The target is a YcnI-like domain-containing protein from Acidobacteriota.

Target sequence: MKSAVFGVALTLLSAQLAFAHIRIVPAESSPGAREKYTMRVPNEKQVATIRIEGEIPGGVNVYDFEFKPGWKLDFKKDDKGRIVGAVWTGRIVPYEFVEFGMLGLNDKDSTSLVWKFIQYYEDGTKEEFTGPAGSRLPSPVTALTPAKK

Starting minibinder sequence: QSLLARYKKQARETVRAGLSDPESATAVFARKHGYTEKDLQKEFLKLQQQNPDKKEFSEGDFVSFLVSQ

Folding the sequences together gives this model.
């Protein structure tokens, strides 16, 4: 009766969303390294993206954010005034993407960075890229592999 | 189903999902360091067995485990 039909519809929707997620490039860096991280934000809906909210992982100190014409950047700070997140406000229309650079210094003792983003759309919907491995909307991850001697 | 069977199923599904995105940390790590899909499944199973209290693993958890090997 109903389960197979529901499962097929859900599978098709999930497959369509898998290729338009927010990413952090590169996906591998080294502990203690200075690295330029790129947040790639594709617009995967037929309505515009208007805001991206991000959390900076504790394993990287992001000290500079790329100036992007047409975008407003606001920082989230903790109670000591350190930047722990950012909010990018602007517009990405269907079939477009935008990239945002961040300059970081990787922690010397971390083995991965787990980034968290929320993408807000002009119709009031959002996508939270905060999920576990294999989920529909996973957190982007950077491996921190020790440099070979 | 037995616990081991559930672990193996989760490992297969999680690794397959990670590898379906060639730019994921899992896929990039696997190509750079010579891990096959079966290698990754074996490593994920080790991670599950070392953390029996944990029901979900982020890709960060898995990648950190791989880096530590």
């Amino acid at each position: 009766m109903k389960s197979a039909v529901f499962g097929v519809a859900l599978t098709l929707l999930s497959a369509q969303l898998a290729f338009a997620h927010i990413r952090i490039v590169p996906a591998e860096s080294s502990p203690g390294a200075r690295e330029k991280y790129t947040m790639r934000v594709p617009n995967e809906k037929q309505v515009a993206t208007i805001r991206i909210e991000g959390e900076i992982p504790g394993g990287v100190n992001v000290y500079d954010f790329e100036f992007k014409p047409g975008w407003k950047l606001d920082f989230k700070k903790d109670d000591k005034g350190r930047i722990v997140g950012a909010v990018w406000t602007g517009r990405i229309v269907p079939y477009e993407f935008v990239e945002f650079g961040m300059l970081g210094l990787n922690d010397k003792d971390s083995t991965s960075l787990v980034w968290k983003f929320i993408q807000y759309y002009e119709d009031g919907t959002k996508e939270e890229f905060t999920g576990p491995a294999g989920s529909r909307l996973p957190s982007p991850v950077t491996a921190l592999t020790p440099a070979k001697k | 189903q037995s616990l081991l069977a559930r672990y193996k199923k989760q490992a297969r599904e999680t690794v397959r999902a990670g590898l379906s995105d060639p730019e994921s940390a899992t896929a990039v790590f696997a190509r750079k360091h010579g891990y096959t899909e079966k290698d990754l499944q074996k490593e994920f199973l080790k991670l599950q067995q070392q953390n029996p209290d944990k029901k979900e693993f982020s890709e960060g958890d898995f990648v950190s485990f791989l880096v530590s090997q």

All structures and outcomes described here come from prediction, and none has been measured.

## Variant 1: A17P

A17P ranks worse than the starting design. In helix 1 of the binder, Ala17 rests against target Gly134, whereas proline only grazes it. Proline also lacks the backbone NH that helices use for hydrogen bonding, so local distortion may contribute.

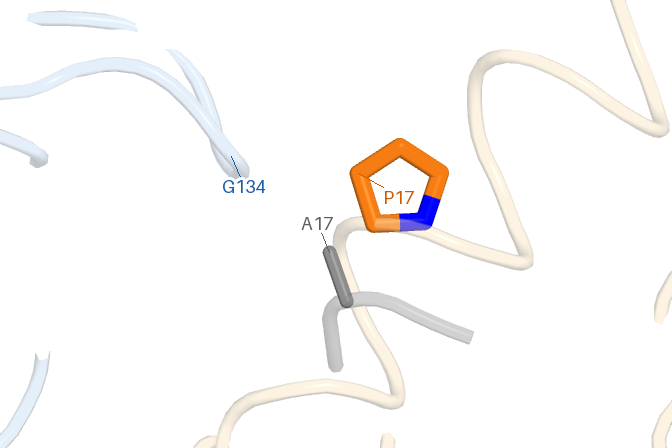
A17P beside target Gly134, with the old side chain gray, the new one orange and the target blue. In every panel, a dashed line is a polar contact in that particular model; the description keeps to bonds found in a majority of the models.

## Variant 2: V28L+F57M

The pair V28L+F57M ranks worse than the start. Binder Val28, in helix 2, originally contacts target Ala27, and loop residue Phe57 forms a backbone-to-backbone hydrogen bond with target Ala133. The variant cannot be placed reliably on the target, and neither mutation can be blamed alone.

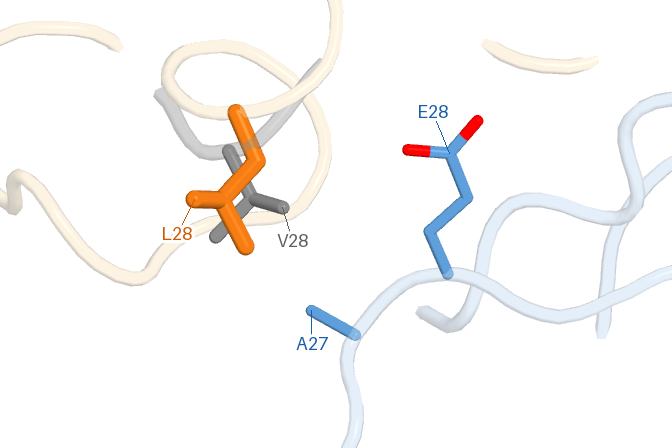
V28L with target Ala27 and Glu28.

## Variant 3: A25V+F57L+S58P

With A25V+F57L+S58P, the design ranks far worse. Beforehand, binder Ala25 in helix 2 sits against target Val141, while the Phe57–Ser58 loop bonds to target Ala133. No dependable binding mode emerges afterward. Branched valine could crowd the interface, or the loop mutations could disturb the backbone pairing.

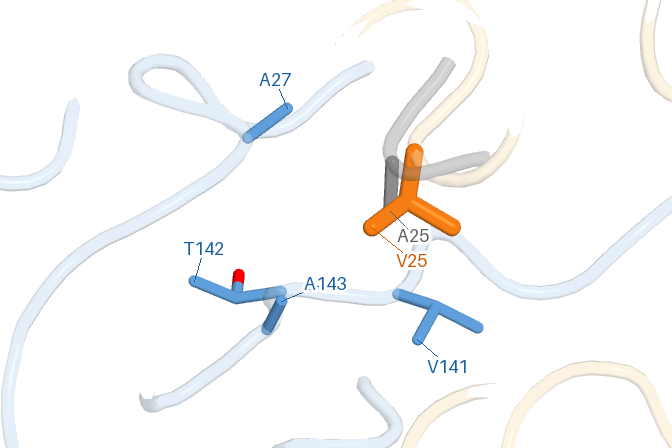
A25V with target Ala27, Val141, Thr142 and Ala143.

## Variant 4: H33S

H33S, in helix 2, ranks worse than the start. Binder His33 hydrogen-bonds to target Glu28, and serine may be too short to reach this part of the surface. The variant's placement is too uncertain to confirm this.

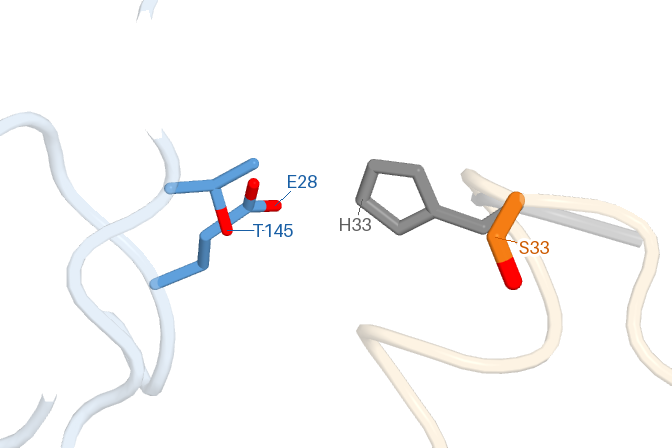
H33S with target Glu28 and Thr145.

## Variant 5: E59R+V63M

E59R+V63M ranks far worse. In binder helix 4, Glu59 lies against target Ala133 and Val141, and Val63 against target Val141 and Ala143. The mutated binder has no well-defined position on the target. Charge reversal and the longer methionine are both plausible causes.

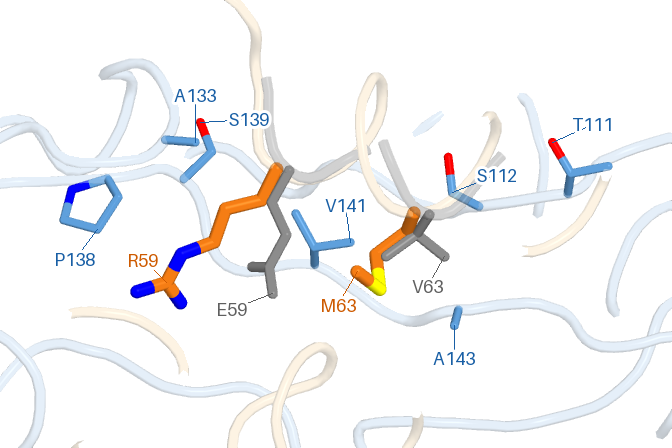
E59R+V63M with target residues including Ala133, Val141 and Ala143.

## Variant 6: F29M

F29M ranks far better and becomes the running best. In binder helix 2, Phe29 only skims target Glu28, Ala143 and Thr145, whereas Met29 packs against Ala143. The flexible, nonpolar methionine probably fits around this small side chain more closely than a rigid ring can. The gain comes despite binder Glu59 losing contact with target Ala133.

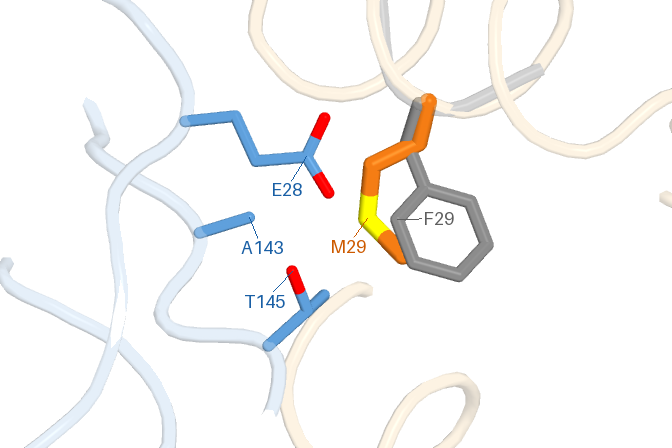
F29M with target Glu28, Ala143 and Thr145.

## Variant 7: F57V+S58I

Against the new running best, F57V+S58I ranks far worse. Neither new loop residue holds a lasting contact, and target Ala133 loses both its backbone bond to the loop and its packing with binder Thr14. Added packing by binder Glu59 and Val63 does not compensate. Adjacent β-branched residues may favor a different loop shape, which would explain how side-chain changes break a backbone bond.

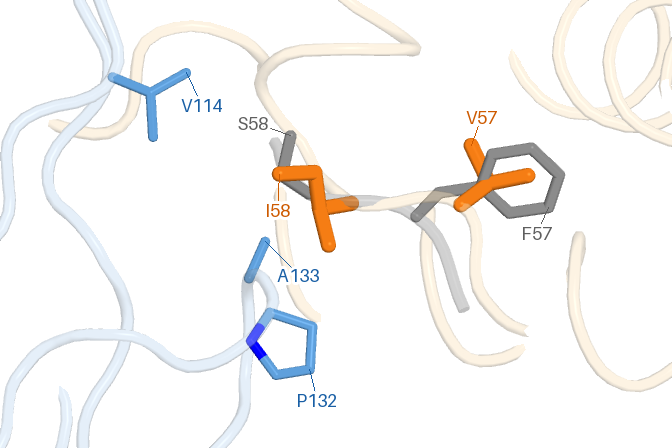
F57V+S58I with target Val114, Pro132 and Ala133.

## Variant 8: G18L+D39Q+S64N

G18L+D39Q+S64N ranks better, and all three mutations are carried forward. In binder helix 1, Leu18 reaches target Ala133, where glycine made no stable contact. In helix 4, Asn64 keeps serine's hydrogen bonds to target Thr111 and Ser112 and also bonds to the Ser112 backbone. Binder position 39, in helix 3, stays off the interface.

Elsewhere, binder Val28 and Val63 gain packing with target Glu28 and Ser112, respectively, while binder Gly60 loses its bond to target Ser112 and binder Val67 its contact with target Thr145. Leucine's nonpolar surface and asparagine's longer reach may both help, but their effects are not separated.

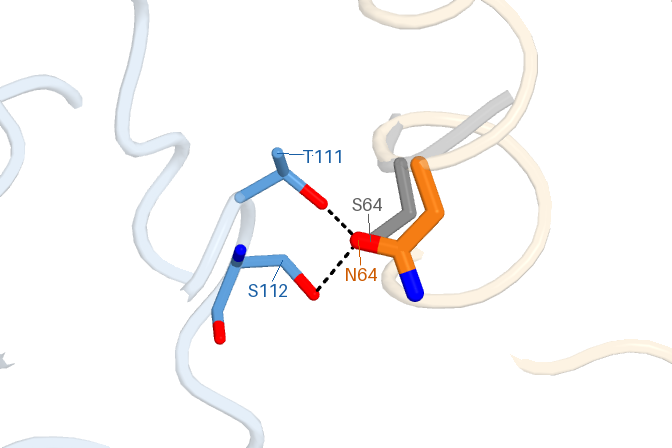
S64N with target Thr111 and Ser112.

## Variant 9: V28N+S58F

Adding V28N+S58F makes the design rank worse. Binder Asn28 replaces valine's packing against target Glu28 with a hydrogen bond and also contacts target Ala27. In the binder loop, Phe58 lies against target Gly131 and Pro132, where serine made only glancing contact. These added interactions do not explain the decline.

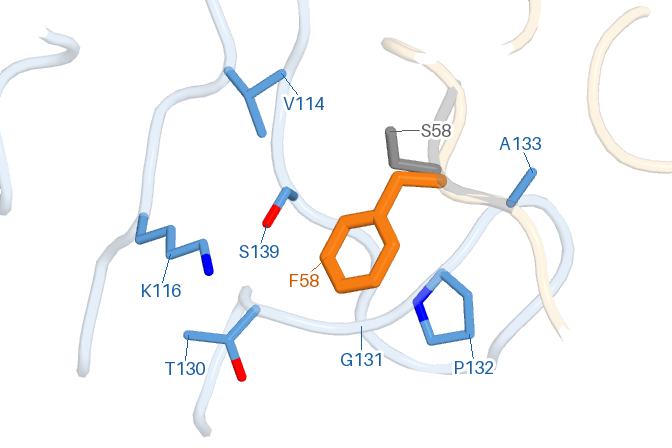
S58F with target residues including Gly131, Pro132 and Ala133.

## Variant 10: V63L

V63L ranks far worse than the running best. Binder Val63 in helix 4 contacts target Ser112 and Ala143, but leucine retains only Ala143. Binder Val28 also loses target Glu28, although binder Ala17 regains target Gly134. Since both side chains are hydrophobic, shape is the likely issue, and a preference for compact valine also fits the earlier variant containing V63M.

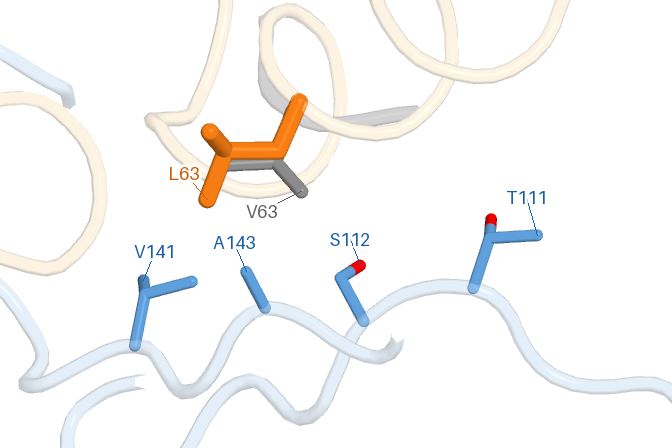
V63L with target Thr111, Ser112, Val141 and Ala143.

## Variant 11: H33Y+V67Q

H33Y+V67Q ranks better and takes over as the running best. In binder helix 4, Val67 simply rests against target Thr111. Gln67 hydrogen-bonds to the backbone of target Thr111 and Leu144 and packs against Thr111 and Thr145. Binder position 33 makes only marginal contact before and after. Binder Lys32 gains a hydrogen bond to target Thr145, and binder Ala17 returns to target Gly134.

Glutamine's amide can both donate and accept hydrogen bonds, which suits exposed backbone, though its contribution is not isolated from that of H33Y.

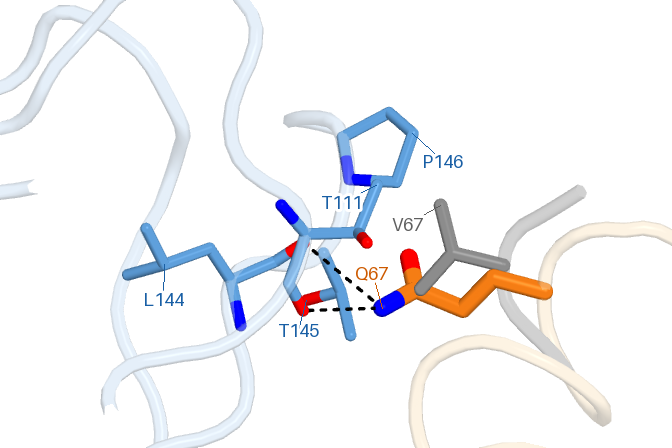
V67Q with target Thr111, Leu144, Thr145 and Pro146.

## Variant 12: S24T

S24T leaves the ranking essentially unchanged and is not kept. Serine and threonine alike only brush target Ala27 from this binder loop. A new salt bridge from binder Glu23 to target Arg40, and packing of binder Tyr33 against target Thr145, bring no clear benefit.

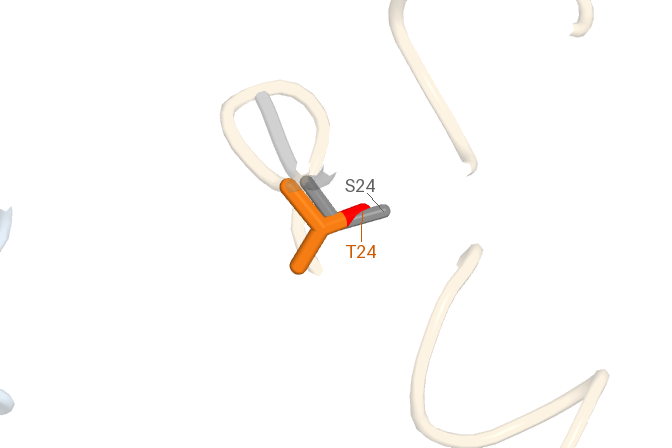
S24T, with no target residue near enough to draw.

## Variant 13: E43L

E43L ranks about level with the running best, which stays in place. Neither side chain engages the target from helix 3, probably explaining why removing the charge matters little. Binder Asn64 loses its bond to the backbone of target Ser112 without evident cost.

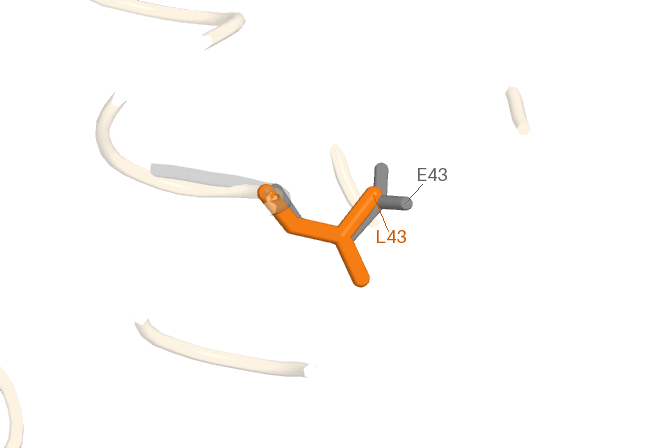
E43L, with no target residue within drawing range.

## Variant 14: A17M+D21Y+E59K

The combination A17M+D21Y+E59K ranks far worse. In the running best, binder Ala17 meets target Gly134, binder Asp21 forms a salt bridge from its loop to target Arg23, and binder Glu59 contacts target Val141. The variant yields no trustworthy arrangement of the complex. Added bulk at 17, loss of the acid at 21 or charge reversal at 59 could each be responsible.

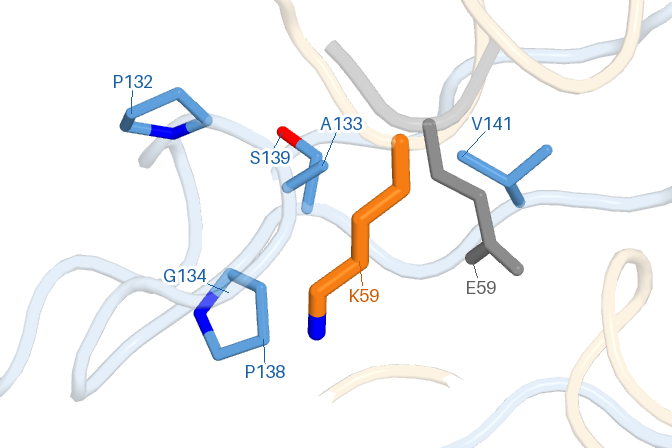
E59K, with the variant laid onto the earlier design's pose, near target residues including Ala133, Ser139 and Val141.

## Variant 15: A25G

With A25G alone, the binder ranks far worse. Its Ala25 methyl group presses against target Val141, while glycine scarcely reaches the surface. Binder Glu23 and Tyr33 gain packing with target Arg23 and Thr145, respectively, without offsetting the loss. Glycine probably leaves a gap and may also loosen helix 2.

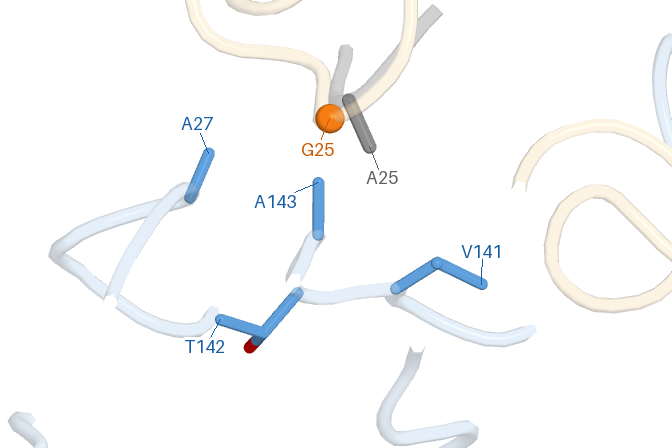
A25G with target Ala27, Val141, Thr142 and Ala143.

## Variant 16: V28A

V28A ranks much the same and is not adopted. Alanine gives up valine's packing against target Glu28, and binder Asn64 loses its bond to the backbone of target Ser112. Meanwhile, binder Ala25 gains contact with target Thr142, and binder Lys32 bonds to the backbone of target Pro146. Either these changes balance or valine's packing contributes little.

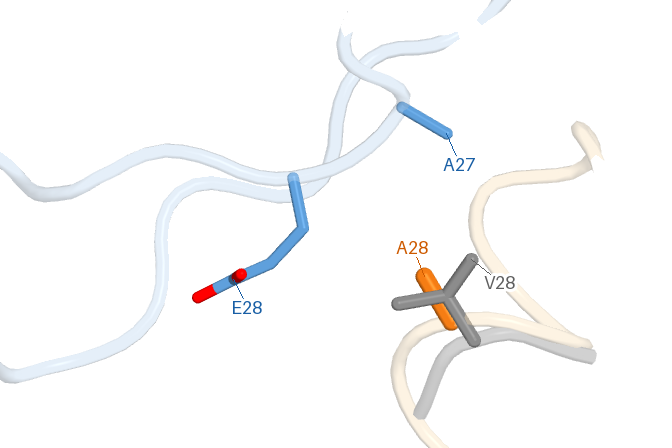
V28A with target Ala27 and Glu28.

## Final design and target preferences

The best design overall is variant 11, which carries G18L+F29M+H33Y+D39Q+S64N+V67Q. It ranks far better than the start, and its interface is predicted with confidence.

Final sequence: QSLLARYKKQARETVRALLSDPESATAVMARKYGYTEKQLQKEFLKLQQQNPDKKEFSEGDFVNFLQSQ

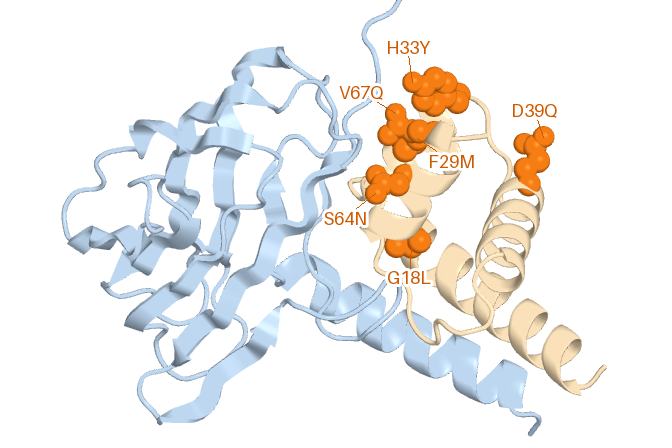
The final complex, with the target pale blue, the binder pale orange and side chains that differ from the start as orange spheres.

The predictions most clearly favor closely fitted nonpolar side chains against the target strand bearing Val141 and Ala143. On the binder, that means alanine at 25, flexible methionine at 29 and compact valine at 63, each supported by a large single-mutation effect.

Around this patch, the favored design places the amides of binder Asn64 and Gln67 against target Thr111, Ser112 and Leu144. Binder Asp21 and Lys32 pair with the opposite charges of target Arg23 and Glu28. The target's Pro132–Gly134 loop is covered by binder Thr14, Ala17, Leu18 and Glu56 and bonded to the backbone of binder Phe57. Support for these features is weaker, resting largely on modelled contacts and combined mutations. Binder positions 24, 28 and 43 tolerate threonine, alanine and leucine, respectively.

The predictions disfavor proline at binder position 17, glycine at 25, phenylalanine at 29, serine at 33 and leucine at 63. From combined mutations only, they also argue against altering the binder's Phe57–Ser58 loop, removing the acid at 21 or placing a positive charge at 59.